Scientist: Which surface of the copper chaperone PCu(A)C from Leeia does this 91-residue minibinder cover?

Colleague: A methionine-rich patch of strands and nearby loops. The binder's first helix lies against it, and its third strand pairs with a target strand. All structures and binding outcomes here are computed, not measured.

Scientist: The target sequence is: MKLKHLALGISALSVMTFAGAHEFKAGNLVIQHPWARESMPNMNMGAFYFKIENTGNSADTLLAVDNADVADKMQLHTNLTENGIMKMRPVTDVVIAPKSTLEFKPQSYHVMVFGIKKPMKKGDSLPITLHFKNAGDVKVEVHVEAADAMH

The starting binder, our initial template, is: EEEEEEEEREIERLVSLILFLLKINGINPRNIKKLRVKDKDGEIDIFIEVEDDDETRKFEFDSPFPGKTQEIAEAAAQLLKERYGLPVESN

Structure prediction before any mutation:
């Protein structure tokens, strides 16, 4: 009888605490809906996406994203169109202007992920750390979605 | 030799990266008109021209790929041509 009550209590706490996993706050920054597509067959690469809202009066800067338990390397990338060509390039120092929201999404800013340790599967939750110049280190959970999920 | 095995792994990684880039950008391989992979100042530069329903789209990707980038790029281009039938251009 005691084990059933304990298991129920643990389950209830897990459900309640996980409800905040789609929004992560650090000072004036709000990181919203971190997500990824499930892994492609025979591929150890991926891309992570999220929104960063800056509610403050000063800019902040995303410097890096990492977690060695998830992947060997993560790099910030952007897409631009120049002279009719869509160009994807690595970037450093992604600035989030005051009172603004910057969205990482397909064909825009994104996190390229190299050397993924385990294939990502729909429903997985992956911890990563965002390193901001002013807000510091912010731990978030990336939700892995189906390959064809809408965003 | 150990160096040759590492180069083969790097070639396969570059091929995988290119296929991944096609996927995340919604590029159907059947619609590729031109694909170029080359060394550009020690980095891998990937150019893709896509033709779909009379619309032409062009993509350029920089790949932060360490190593002997020219040899790796040439070998990856050859594998993309031979293994996947992609219309790979020479430099």
């Amino acid at each position: 009888m005691k084990l059933k009550h304990l298991a129920l209590g643990i389950s209830a706490l897990s459900v309640m605490t996980f409800a905040g996993a789609h929004e992560f706050k650090a000072g004036n920054l709000v990181i919203q809906h971190p997500w990824a597509r499930e892994s492609m067959p025979n591929m150890n690469m991926g891309a992570f996406y999220f929104k960063i809202e800056n509610t403050g009066n000063s800019a902040d800067t995303l410097l890096a994203v990492d977690n060695a338990d998830v992947a060997d390397k993560m790099q910030l990338h952007t897409n631009l169109t120049e002279n009719g060509i869509m160009k994807m390039r690595p970037v450093t120092d992604v600035v989030i202007a005051p009172k603004s929201t910057l969205e990482f999404k397909p064909q825009s800013y994104h996190v390229m992920v190299f050397g993924i340790k385990k294939p990502m599967k729909k429903g997985d939750s992956l911890p990563i750390t965002l390193h901001f110049k002013n807000a510091g280190d912010v731990k978030v959970e990336v939700h892995v979605e189906a390959a064809d999920a809408m965003h | 030799e150990e160096e040759e095995e590492e180069e083969e792994r790097e070639i396969e990684r570059l091929v995988s990266l290119i296929l991944f880039l096609l996927k995340i950008n919604g590029i159907n391989p059947r619609n590729i008109k031109k694909l170029r992979v080359k060394d550009k100042d020690g980095e891998i530069d990937i150019f893709i021209e896509v033709e779909d329903d009379d619309e032409t789209r062009k993509f350029e990707f920089d790949s932060p790929f360490p190593g002997k980038t020219q040899e790796i790029a040439e070998a990856a281009a050859q594998l993309l041509k031979e293994r996947y039938g992609l219309p790979v251009e020479s430099n």

Each round makes replacements in the template, the best design so far. What does N25S/F59Y do?

Colleague: Binder N25, in the helix, only grazes the target, while F59, in the third strand, rests on target M86. The pair ranks about the same, so the template stays. S25 forms a backbone hydrogen bond to target Q107, and Y59 keeps the M86 contact.

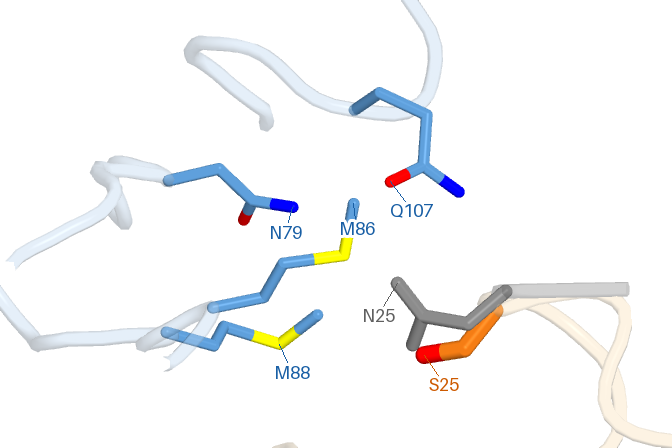
N25S near target N79, M86, M88 and Q107, with the old side chain gray, the new one orange and target residues blue. These views use one predicted model apiece and draw its polar contacts as dashes; some don't hold up in repeat predictions, and the text doesn't count them.

Scientist: And K33R/F61Y?

Colleague: K33, in the binder's first strand, has no lasting target contact, and F61, in the third, sits on target M88. This is a better predicted binder and becomes the template. R33 still makes no steady contact, but Y61 reaches target H77 as well as M88. That makes the tyrosine the likelier cause, though it is not isolated.

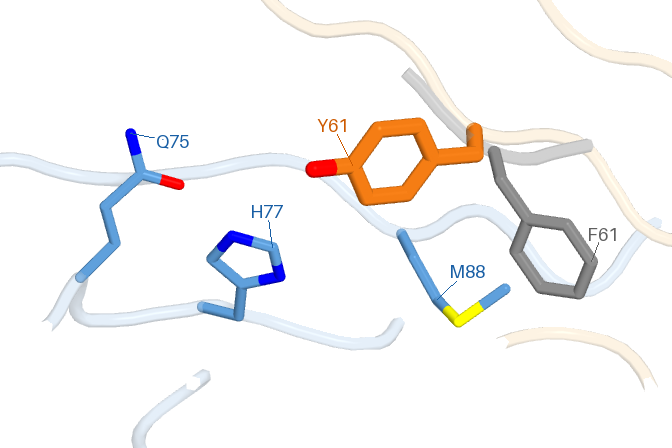
F61Y with target Q75, H77 and M88.

Scientist: What about N25L/F59Y?

Colleague: N25 brushes target M86 and M88, and F59 lies on M86. Predicted binding is essentially unchanged, and we keep the template. Y59 again holds M86. L25 packs against M88 while binder L21 loses it, perhaps an even trade.

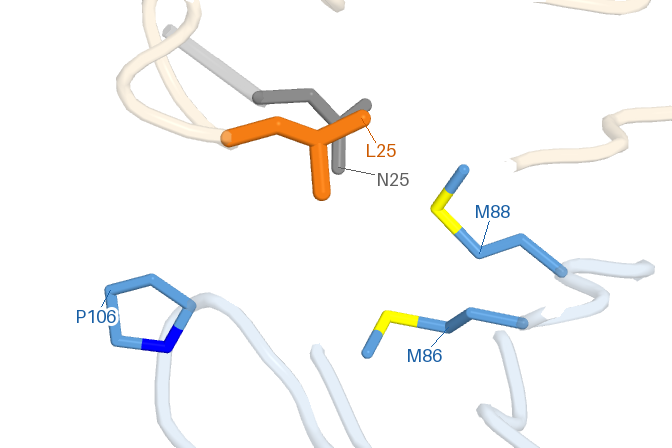
N25L with target M86, M88 and P106.

Scientist: How does K58R/Y61F fare?

Colleague: K58, in the third strand, lies against target I85 and pairs its backbone with M86; Y61 touches H77 and M88. The variant ranks worse. R58 keeps lysine's contacts, but F61 loses H77, and binder D62 loses its backbone hydrogen bond to M88. Tyrosine's hydroxyl probably helps it reach the histidine.

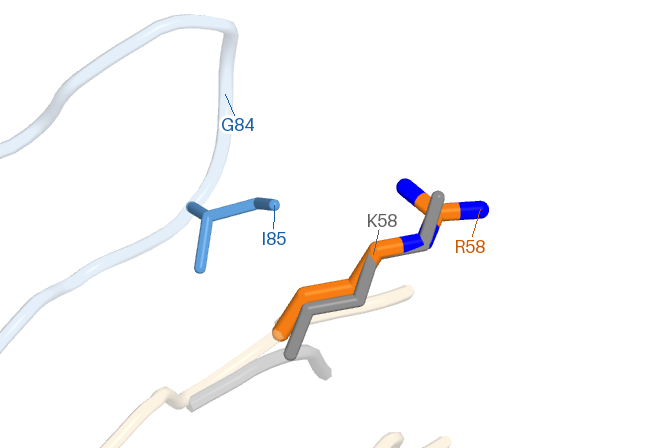
K58R with target G84 and I85.

Scientist: Suppose we make L17Y/E43D?

Colleague: Helix residue L17 leans on target M45, while E43, in the binder's second strand, has no steady partner. The result is predicted to bind more weakly. Y17 keeps M45 and, along with binder P64, gains target F114. However, the Y61–H77 contact and D62's backbone bond disappear, which may outweigh the gain.

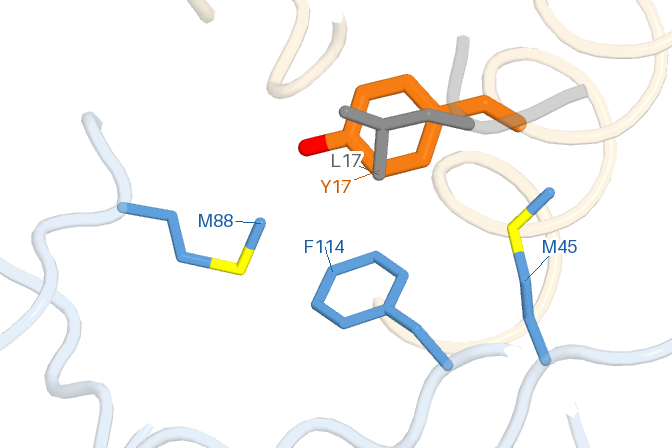
L17Y with target M45, M88 and F114.

Scientist: What happens with L17K/Y61E?

Colleague: L17 covers target M45, and Y61 covers H77 and M88. This makes a poorer predicted binder. K17 hardly reaches M45, and E61 retains only M88. Charged groups presumably suit these greasy methionines badly.

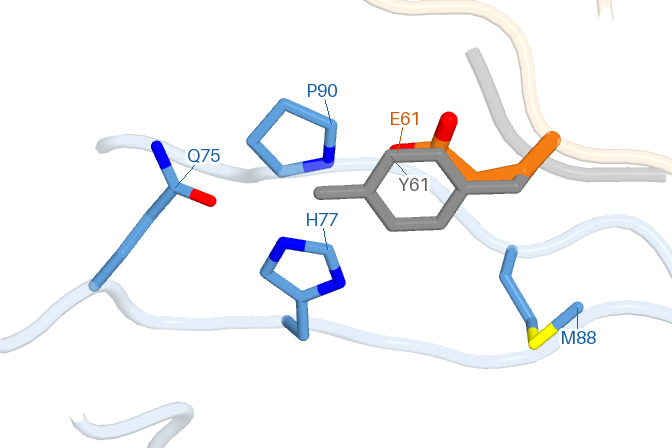
Y61E with target Q75, H77, M88 and P90.

Scientist: And F20N/K23Q, in the helix?

Colleague: F20 nestles among target M40, M43, M45, G46 and M112, and K23 lies against M40. The pair ranks worse. N20 hydrogen-bonds to the G46 backbone but gives up M40 and M112, and Q23 also leaves M40. One polar bond seems a poor substitute for that nonpolar packing.

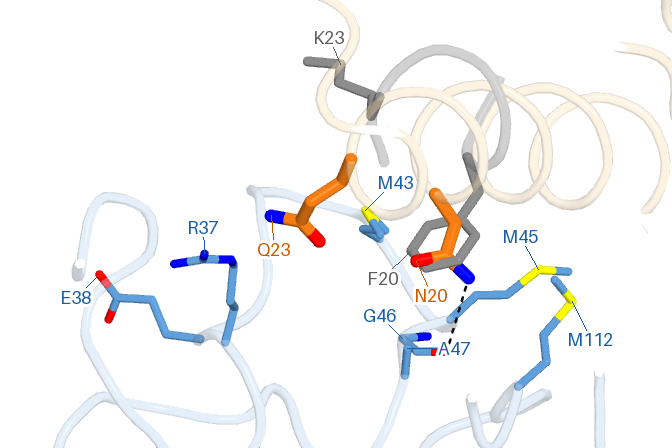
F20N/K23Q with target R37, E38, M43, M45, G46 and M112.

Scientist: How about F20Q/K23Y?

Colleague: These replace the same ring in the methionine cluster and the same lysine on target M40. Binding is predicted to be weaker. Y23 touches target R37, M40 and A147 and hydrogen-bonds to the E38 backbone, yet Q20 keeps only M45. Contacts at the rim apparently cannot make up for leaving the cluster.

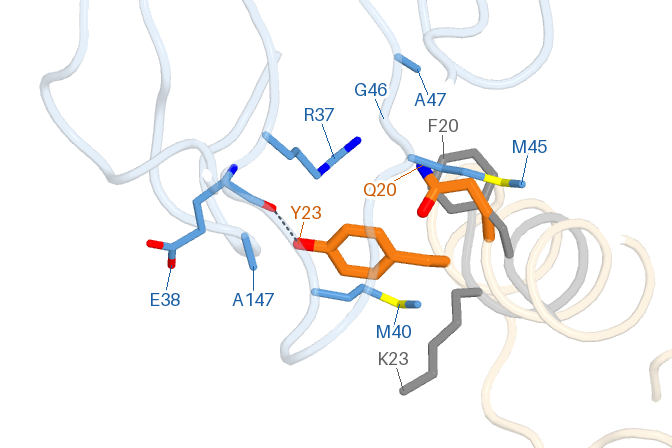
F20Q/K23Y with target R37, E38, M40, M45 and A147.

Scientist: What does L17F/Y61T give?

Colleague: L17 starts on target M45, and Y61 on H77 and M88. The design ranks level with the template, which stays. F17 spreads over target M45, M112 and F114, and binder P64 and F65 add packing. T61 hydrogen-bonds to the M88 backbone, but the H77 contact and D62's bond go. Gains and losses may cancel.

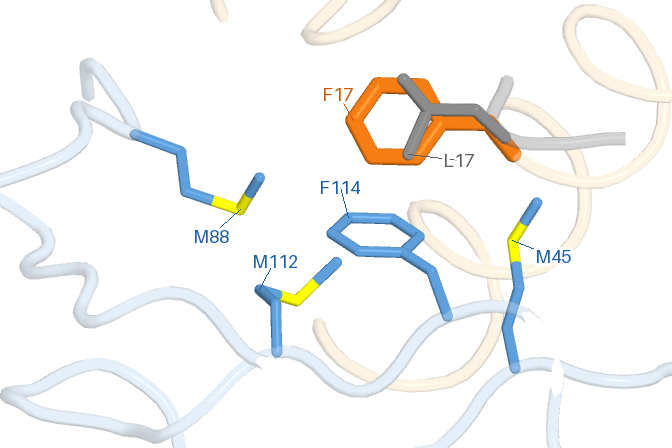
L17F with target M45, M88, M112 and F114.

Scientist: And I24Y/E60L?

Colleague: Helix residue I24 skims target M112, and E60, in the third strand, pairs its backbone with M86 and M88. Predicted binding hardly moves, so neither is kept. Y24 reaches M88, and L60 touches target K87. The strand pairing survives, plausibly because it uses main-chain atoms.

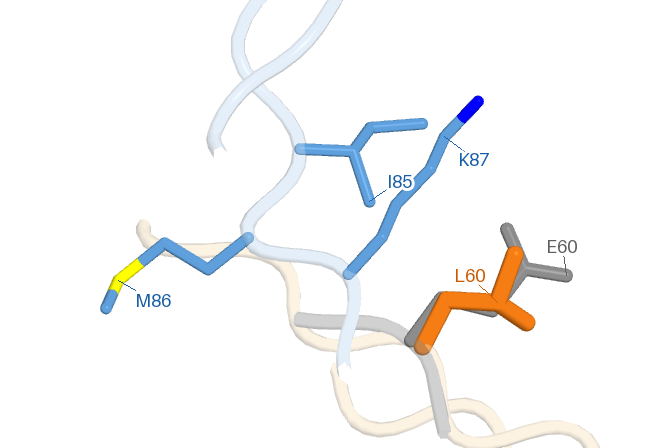
E60L with target I85, M86 and K87.

Scientist: What comes of F59K/S63I?

Colleague: F59 rests on target M86, and S63, further along the strand, on P90. This is a far poorer predicted binder. K59 still touches M86, I63 trades P90 for target F114, and Y61 loses H77. Either a charge beside methionine or a bulkier residue at 63 could disturb the strand.

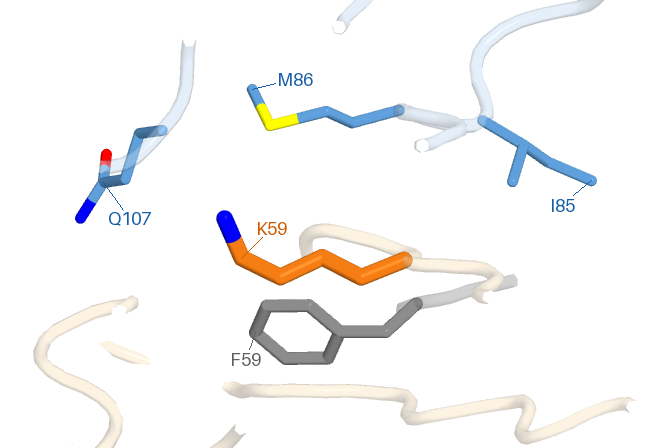
F59K with target I85, M86 and Q107.

Scientist: How does K23H/D62T do?

Colleague: K23 touches target M40, and D62 bonds through its backbone to M88. The variant is predicted to bind more tightly and becomes the template. Both new residues keep those contacts, and Y61 gains a hydrogen bond to target H77. Threonine favors strands and may steady the neighboring tyrosine, but the two replacements cannot be separated.

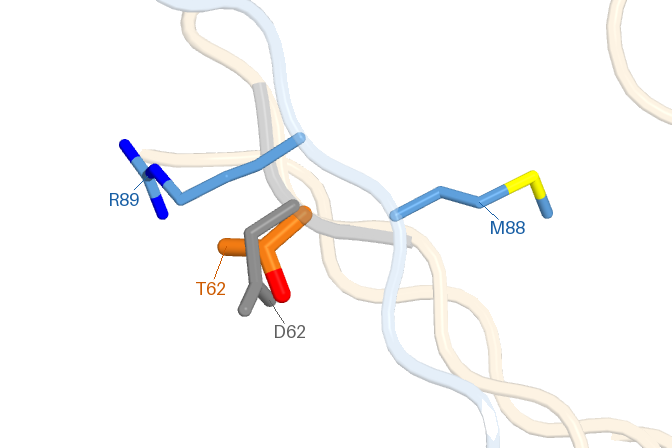
D62T with target M88 and R89.

Scientist: What about F20L/F59R?

Colleague: F20 contacts target M43, M45, G46 and M112, and F59 contacts M86. The pair ranks far worse. Both new residues keep those partners, and binder S16 even gains M45, so the contacts do not explain it. Leucine may fill the space less well, or position 59 may again dislike a charge.

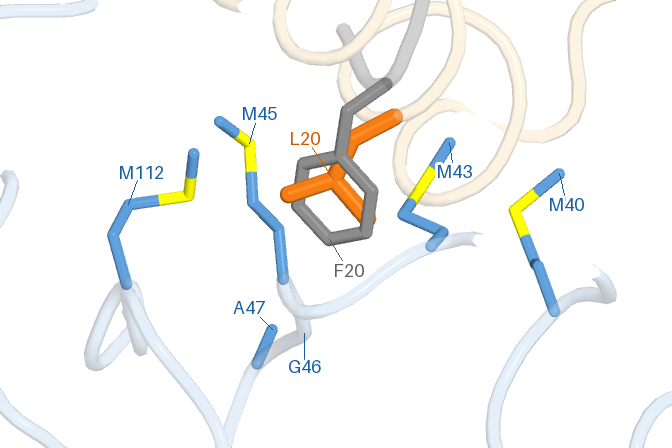
F20L with target M40, M43, M45, G46 and M112.

Scientist: And E43Y/E60Y?

Colleague: In this template binder E43 forms a salt bridge with target R89, while E60 pairs with M86 and M88. We get a poorer predicted binder. Y60 preserves the pairing and touches target K87, but Y43 has no steady contact. The lost bridge is the likelier cost.

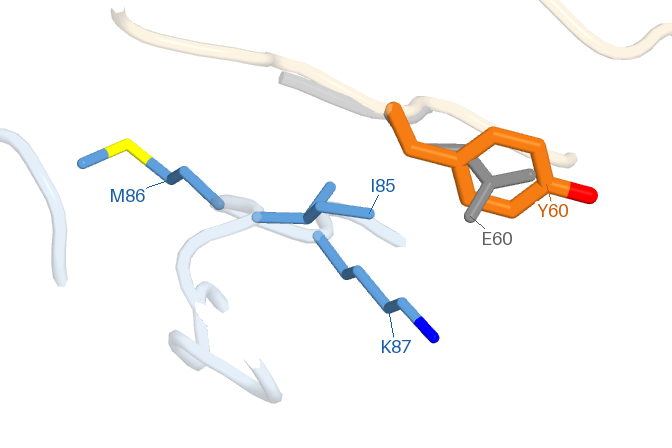
E60Y with target I85, M86 and K87.

Scientist: What is the effect of E49K/K58R?

Colleague: E49, in the binder's second strand, has no stable target partner; K58 contacts target I85 and M86. Predicted binding is much weaker. R58 keeps those contacts and K49 gains none, but the E43–R89 bridge goes, as do the hydrogen bonds from N25 to Q107 and Y61 to H77. Binder R13 also nears the like-charged target K73. Such scattered changes suggest a shifted pose.

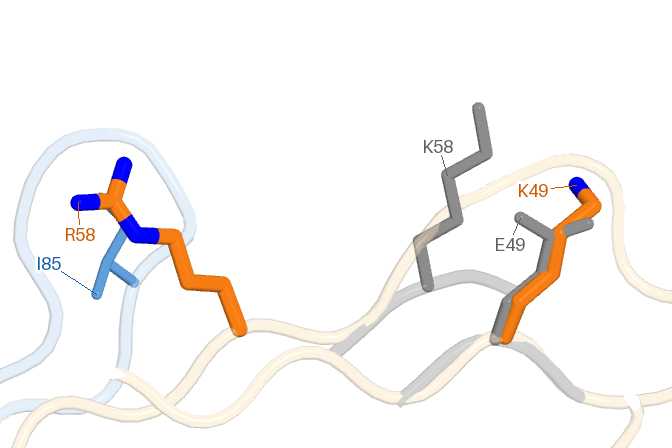
E49K/K58R near target I85, with the old binder overlaid on the new pose.

Scientist: How does S16N/S63L turn out?

Colleague: Helix residue S16 grazes target M43 and M45, and S63 sits on P90. It ranks much worse. N16 packs against M43, but L63 has no steady contact, and the E43–R89 bridge is lost. Like isoleucine, leucine may be too large for position 63.

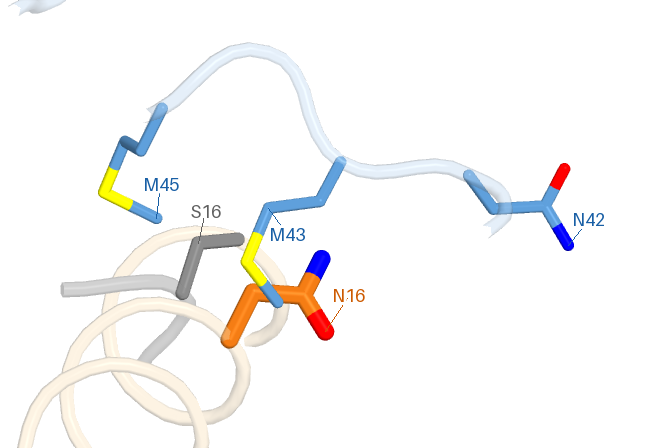
S16N with target N42, M43 and M45.

Scientist: And L14A/E43I?

Colleague: Helix residue L14 has no lasting target contact, and binder E43 bridges to target R89. The design is predicted to bind far more weakly. Neither new residue holds the target, and Y61 loses its hydrogen bond to H77. Removing the acid probably hurts, and alanine might also loosen the binder's own core.

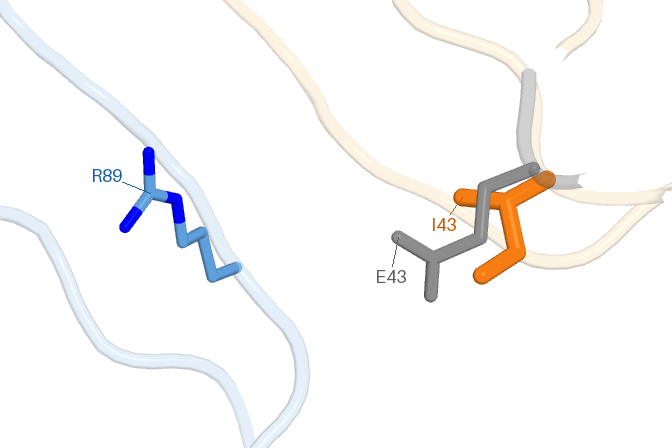
E43I with target R89.

Scientist: Which design is best overall?

Colleague: The one carrying K23H/K33R/F61Y/D62T, which ranks better than the start and has a confidently predicted interface: EEEEEEEEREIERLVSLILFLLHINGINPRNIRKLRVKDKDGEIDIFIEVEDDDETRKFEYTSPFPGKTQEIAEAAAQLLKERYGLPVESN

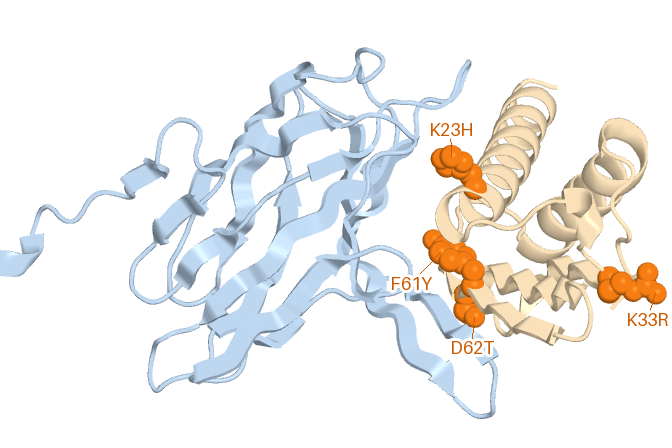
The final complex, with the target pale blue, the binder pale orange and side chains that differ from the start as orange spheres.

Scientist: So what does this target want from a binder?

Colleague: Since replacements come in pairs, single-position preferences are inferences. The predictions favor nonpolar cover for the target's methionines: binder F20 among M43, M45, G46 and M112, leucine or perhaps phenylalanine at 17 on M45, L21 on M88, and an aromatic ring at 59 on M86.

They also favor backbone pairing of binder positions 58, 60 and 62 with target M86 and M88. Around that pairing, they prefer Y61 hydrogen-bonded to target H77, a small serine at 63 against P90, and glutamate at 43 facing R89. H23 and T62 help as a pair, while positions 24 and 25 appear tolerant.

They disfavor charges at 17, 59 and 61, smaller or polar residues at 20, bulk at 63, loss of the acid at 43, and possibly arginine at 58. Added contacts seem worth little when they displace those already holding the interface.